How can a small protein grip a surface that mixes oily and aromatic side chains with acids and bases? Covering the nonpolar groups risks cutting their charged neighbors off from water without offering them a partner. That is the problem at this site, formed by helices and strands of a stress-response A/B barrel domain-containing protein from Gammaproteobacteria incertae sedis. Every structure and outcome here comes from a predictive model, and none rests on a binding measurement.

Target sequence: MIRHIVMWGLKGDGTEGSPEQSAREMKRQLEQLPGRIPEILELKVGIADPDSESNVDIVLETSFDDWAALERYQEHPAHQEVAEYVKKVRVSRHVIDYVS

Starting minibinder, 89 residues: SPAREAARAMREFAREHGGTFELLEPLPDDPDDPDASYQLKVERRGDVWRITLSMRSGAVVLRLEAPVSEAEALRFARYIRREILQDPI

The two are predicted to dock like this:
């Protein structure tokens, strides 16, 4: 099983949005992915608590059967749709992939 | 540009593994487009693995084919995504 974990720093989307609003919308879009991408075995989204020592704003935790499943996830049109939103609001990205 | 860097890496990979590399569209000369969106696809084609880079419009720009293992093709694709394309998601 492959664990794919991504953390992002966020900004507003250049409108009336704030980083906090961007995190909520991003979480909403990410949480729709399991219903559209069958390769996703598990998906959790966490938004950093404002009172924490977190230096990122949002985390995605996902699991896949193998590296081929992760590749199909990254190629999926639903993933590409979310990527377009994330491109507008992210300022940083950090990723770890590991076998579990 | 990410497309130019990807072309260089794919060409080297093809040379190292006895594969083929094709430039299917002229590469953009504008290094200042940090918002260019590219899509990478990995698929098996008979006895080779094919890796393609496409524009957001769907136009395929780069094509690599190499007689490598699935594991090696997938590892190279992950390298391209992480180090060259820096995917937003």

Each step mutates the binder and is compared with the working design, the best one so far.

Q: What follows from Q39→D in the binder's second strand, together with R78→V in its second helix?

A: The pair is strongly disfavored by the calculation and is dropped. Q39 lies against target Q80 and R78 against target W67, but the variant cannot be placed reliably. Both new side chains are shorter and may fail to reach, though their effects cannot be separated.

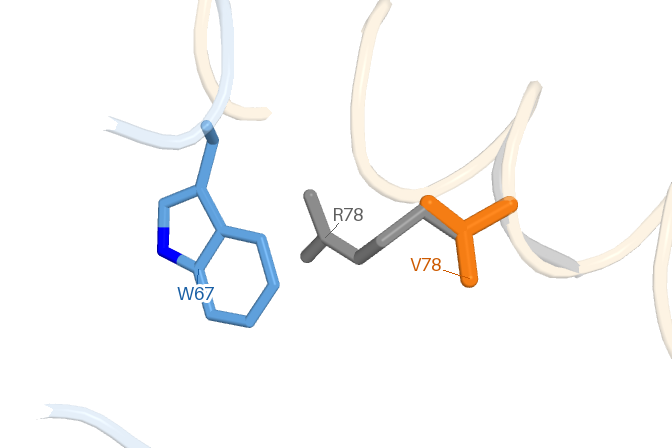
R78→V near target W67, with the variant laid onto the earlier design's pose, the old side chain gray, the new one orange and target residues blue. Throughout, dashed lines are the polar contacts of just the one model drawn; a bond that most other predictions lack is treated as absent in the text.

Q: How does the binder fare with V42→L in the second strand and P88→D in the C-terminal tail?

A: It is a better predicted binder and becomes the working design. L42, like valine, rests on target E71 and hydrogen-bonds through its backbone to E75. The tail rearranges. P88 touched target A83, V86 and K87, with backbone bonds to W8 and R90, whereas D88 lies against Q74 and H79 with a backbone bond to R93.

Binder D87 trades its backbone bonds to target R90 and R93 for salt bridges with K87 and R90, and binder I89 gives up its backbone bond to R93. An acidic tail plausibly suits this basic patch, but this step cannot credit either mutation alone.

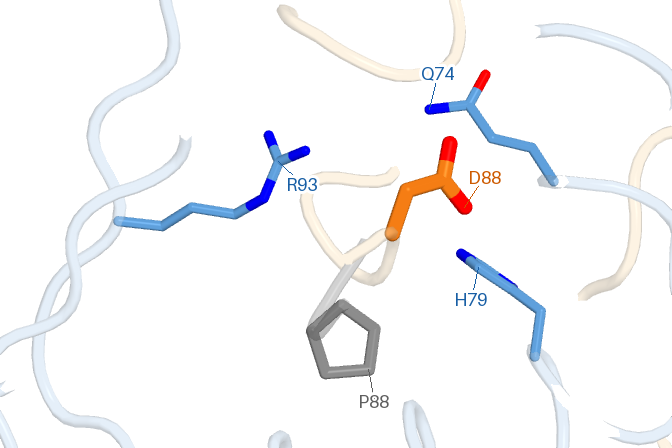
P88→D with target Q74, H79 and R93, the old binder laid onto the new pose.

Q: What does R82→Q do in the second helix?

A: The modelled interaction gets stronger, and the mutation joins the working design. Q82 keeps arginine's contact with target V95 and adds a hydrogen bond to D97, while binder R78 gains a salt bridge with target E71. The shorter, neutral amide may fit this spot better and let the nearby arginine settle.

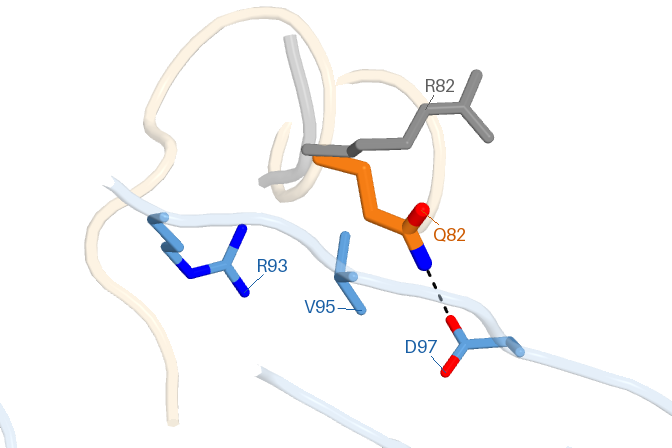
R82→Q with target R93, V95 and D97.

Q: What is the effect of D88→H in the tail?

A: It is expected to hurt badly, so D88 stays. Histidine retains the contact with target H79 and the backbone bond to R93 but loses Q74. Binder R78 also loses its contacts with target L70, E71 and Q74. A bulkier ring without the negative charge seems to unsettle the helix as well as the tail.

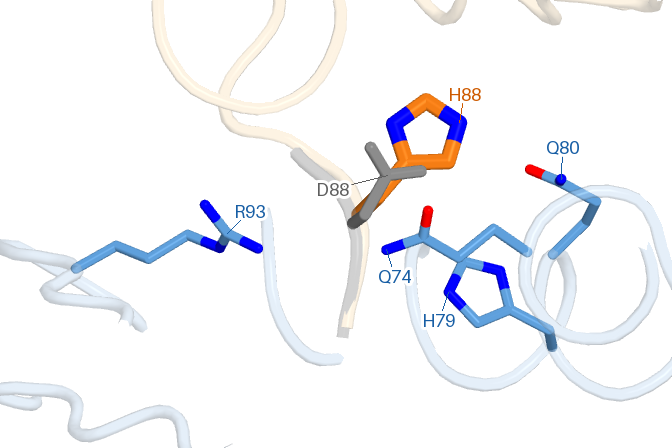
D88→H with target Q74, H79, Q80 and R93.

Q: What happens with Q86→W and D87→W, side by side in the tail?

A: The result is a far poorer predicted binder and is set aside. Q86 had a backbone bond to target R90, and D87 paired with K87 and R90. The variant has no dependable placement. Lost charge pairing or crowding by the large rings could be responsible, and neither mutation can be singled out.

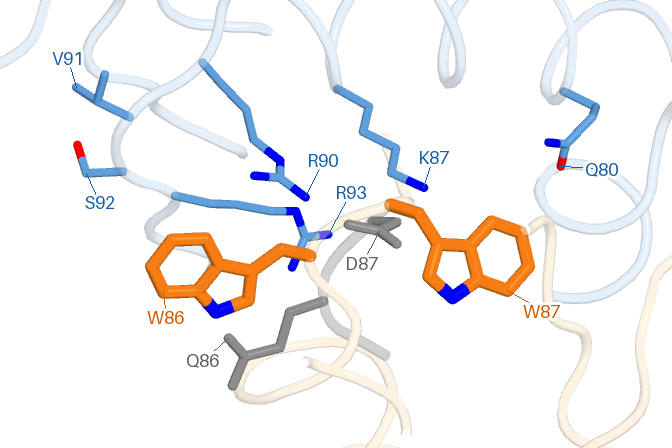
Q86→W and D87→W with target residues including K87, R90 and R93.

Q: How does the calculation treat I89→N at the binder's C-terminus?

A: It strongly disfavors the change, and I89 is kept. Isoleucine nestles among target W8, H79, V82, A83 and V86, with backbone bonds to H4, Y73 and H79. Asparagine adds a hydrogen bond to the H79 backbone but loses W8, V82, V86 and the Y73 bond, and binder D87 and D88 shed contacts too. A polar amide probably cannot replace hydrocarbon in this largely nonpolar pocket.

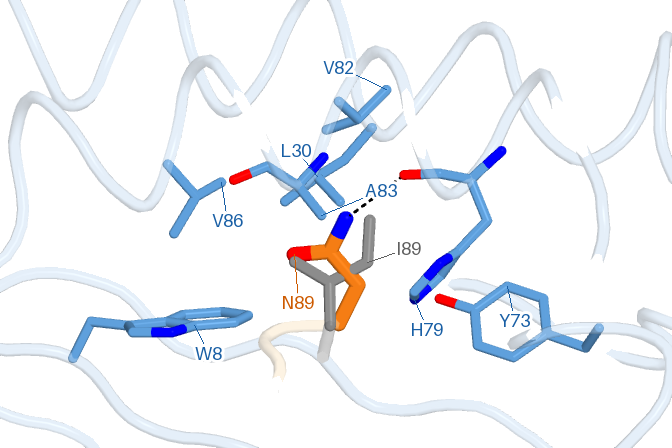
I89→N with target residues including W8, Y73, H79, V82 and V86.

Q: What comes of combining L74→I in the second helix with I89→K?

A: The modelled interaction gets much weaker, and neither mutation is carried forward. L74 covered target W67, A68 and E71, and I89 filled the pocket by W8, but the model finds no trustworthy arrangement for the variant. Burying a lysine charge is likely to be costly, although this pair cannot establish that.

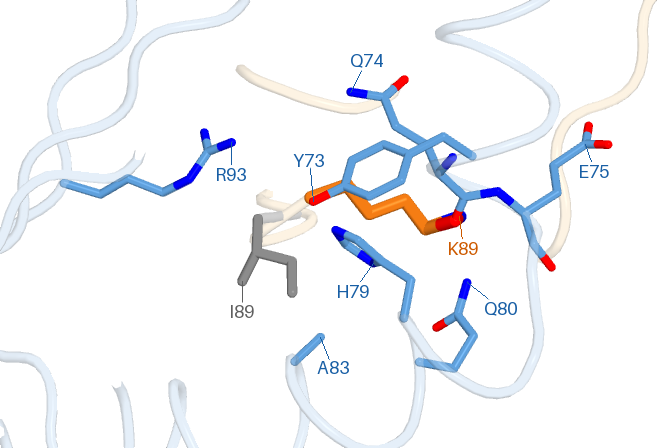
I89→K with target residues including Y73, H79, A83 and R93.

Q: And L74→I alone?

A: This is also heavily disfavored by the calculation, so leucine remains. Isoleucine still touches target W67 and A68 but no longer E71. The two side chains are isomers, which points to shape: branching next to the backbone alters reach and suits a helix less well. The previous result therefore need not be due to lysine.

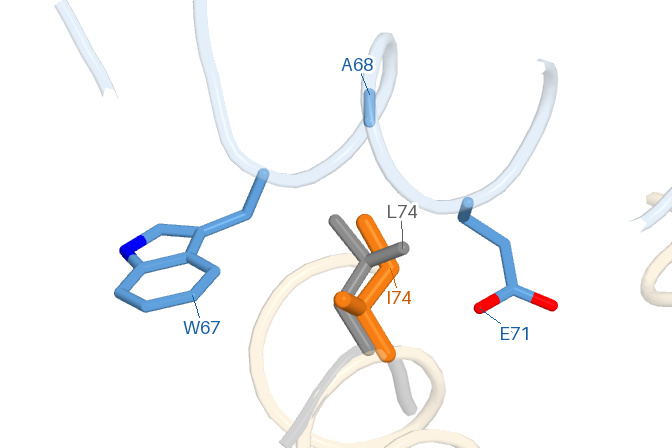
L74→I with target W67, A68 and E71.

Q: What does K41→R bring to the second strand?

A: Predicted binding is essentially unchanged, and the working design keeps K41. Both residues lie along target E75, and arginine adds a hydrogen bond to its backbone without evident benefit. Either long, basic side chain seems to serve.

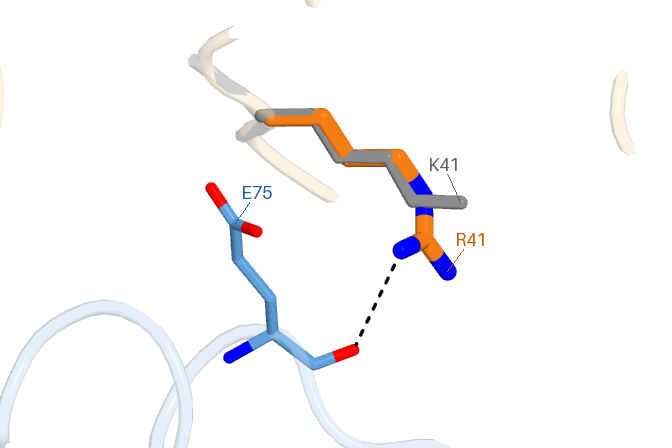
K41→R with target E75.

Q: How does R78→L play out in the second helix?

A: The variant is a much poorer predicted binder and is discarded. Arginine touches target W67 and L70, forms a salt bridge with E71 and hydrogen-bonds to Q74. Leucine keeps only W67. The position appears to need both a long stem and a charged tip, which the valine of the first step also lacks.

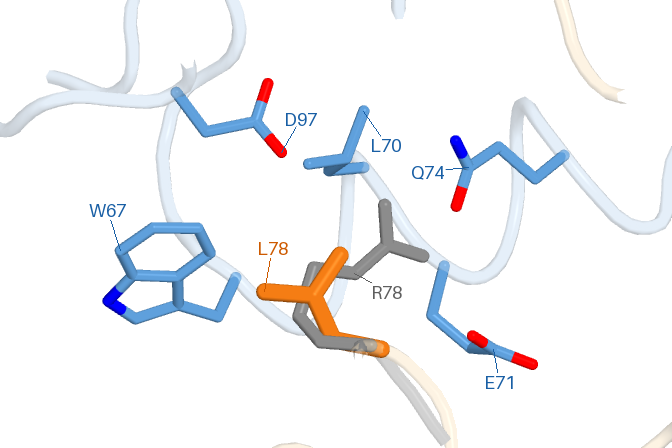
R78→L with target W67, L70, E71, Q74 and D97.

Q: What about L74→E in the same helix?

A: It is expected to hurt greatly and is not kept. Leucine's contacts with target W67, A68 and E71 give way to an uncertain binding mode. Glutamate would put charge against a nonpolar patch and beside another acid. Taken with the isoleucine result, this suggests that both nonpolar character and shape matter.

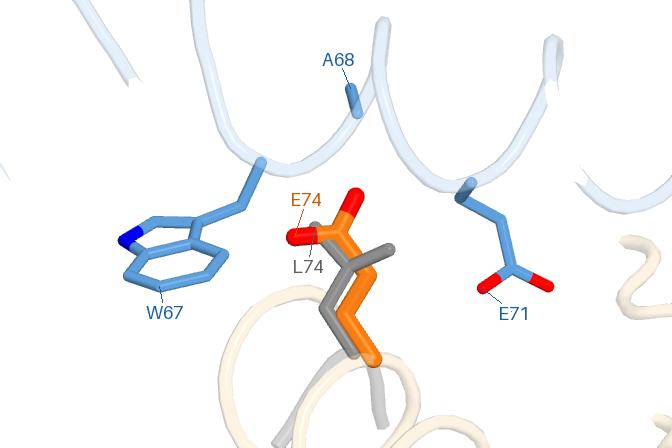
L74→E with target W67, A68 and E71.

Q: What is the outcome of L42→K in the second strand?

A: The modelled interaction weakens sharply, and L42 stays. Leucine rests on target E71 with a backbone bond to E75, but the lysine variant cannot be positioned with confidence. Although nearby acids might seem to invite a positive charge, a compact nonpolar group may be needed to seat this strand.

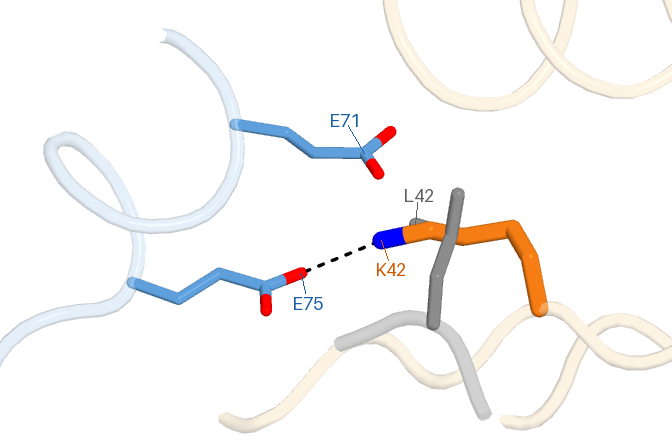
L42→K with target E71 and E75.

Q: And L42→F?

A: The calculation disfavors it by a wide margin, so it is dropped. Phenylalanine preserves the contacts with target E71 and E75. Elsewhere, binder R81 gains a hydrogen bond to the backbone of target Q74, and binder Q82 loses touch with target V95. The larger ring may displace the helix, though these shifts hardly account for so large an effect.

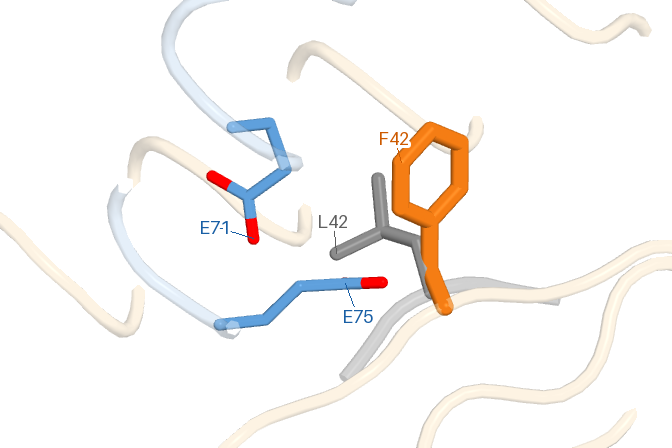
L42→F with target E71 and E75.

Q: What does L42→V, restoring the starting residue, do?

A: It gives a poorer predicted binder, and leucine is retained. The contacts with target E71 and E75 are the same, so they do not explain the difference. Leucine may simply fill the space better. This reversal suggests that V42→L contributed to the gain in the second step.

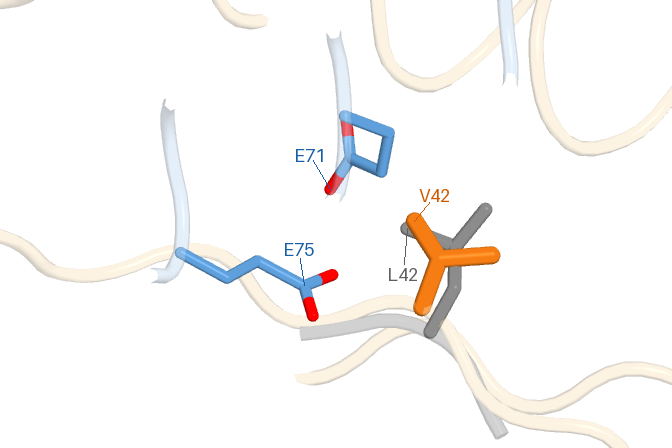
L42→V with target E71 and E75.

Q: How does D35→E, in a binder loop, affect the complex?

A: The modelled interaction is about as strong as before, and D35 stays. Although D35 had a backbone bond to target K87 in the starting design, neither acid holds a lasting contact now, so the extra length probably matters little.

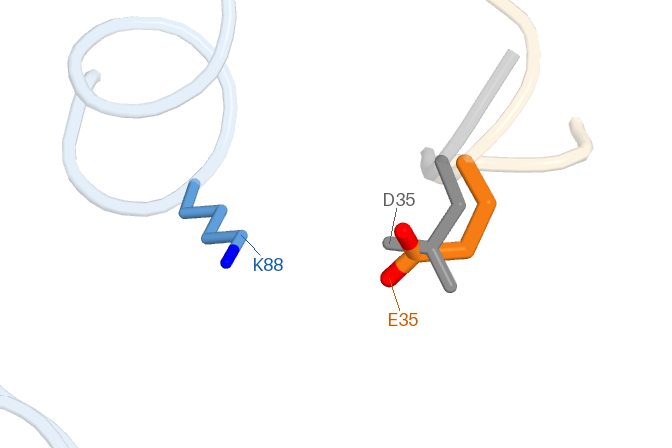
D35→E with target K88.

Q: What results from Q86→P in the tail?

A: This mutation is expected to hurt severely and is left out. The backbone bond to target R90 disappears, and proline only grazes R90 and R93. Binder R78 loses its salt bridge with target E71, and binder D88 its contact with Q74. Proline's constrained backbone probably bends the tail out of position.

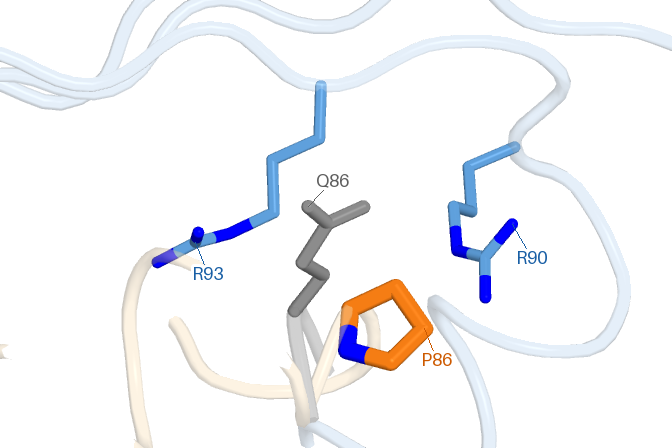
Q86→P with target R90 and R93.

The best design overall carries V42→L, R82→Q and P88→D. It is a far better predicted binder than the start, and its interface is modelled with confidence.

Final sequence: SPAREAARAMREFAREHGGTFELLEPLPDDPDDPDASYQLKLERRGDVWRITLSMRSGAVVLRLEAPVSEAEALRFARYIRQEILQDDI

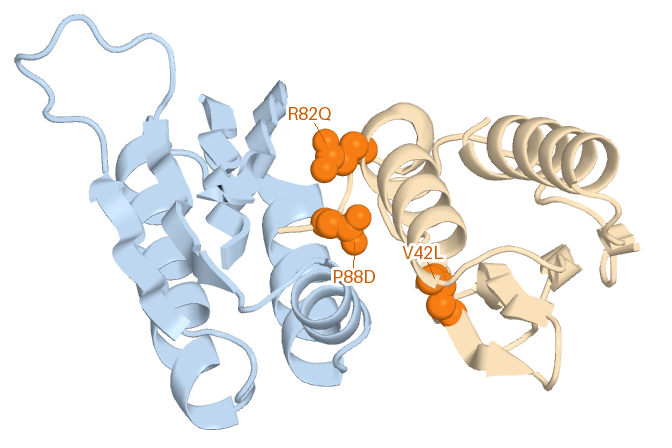
The whole final complex, with the target pale blue, the binder pale orange and side chains that differ from the start as orange spheres.

For this target, the predictions favor a binder that engages the helical face around W67 and E71 and extends a tail into the pocket by W8. On that face they favor leucine at binder positions 42 and 74, arginine at 78 to span target W67, L70, E71 and Q74, and glutamine at 82 beside target V95 and D97. In the tail they favor a backbone at 86 that can bond to target R90, aspartates at 87 and 88 near the target's basic residues, and a nonpolar isoleucine at 89 for the pocket. Positions 35 and 41 tolerate the like-for-like swaps tried.

The predictions argue against valine, phenylalanine or lysine at 42, isoleucine or glutamate at 74, shorter nonpolar residues at 78, proline at 86, paired tryptophans at 86 and 87, histidine at 88 and a polar replacement at 89.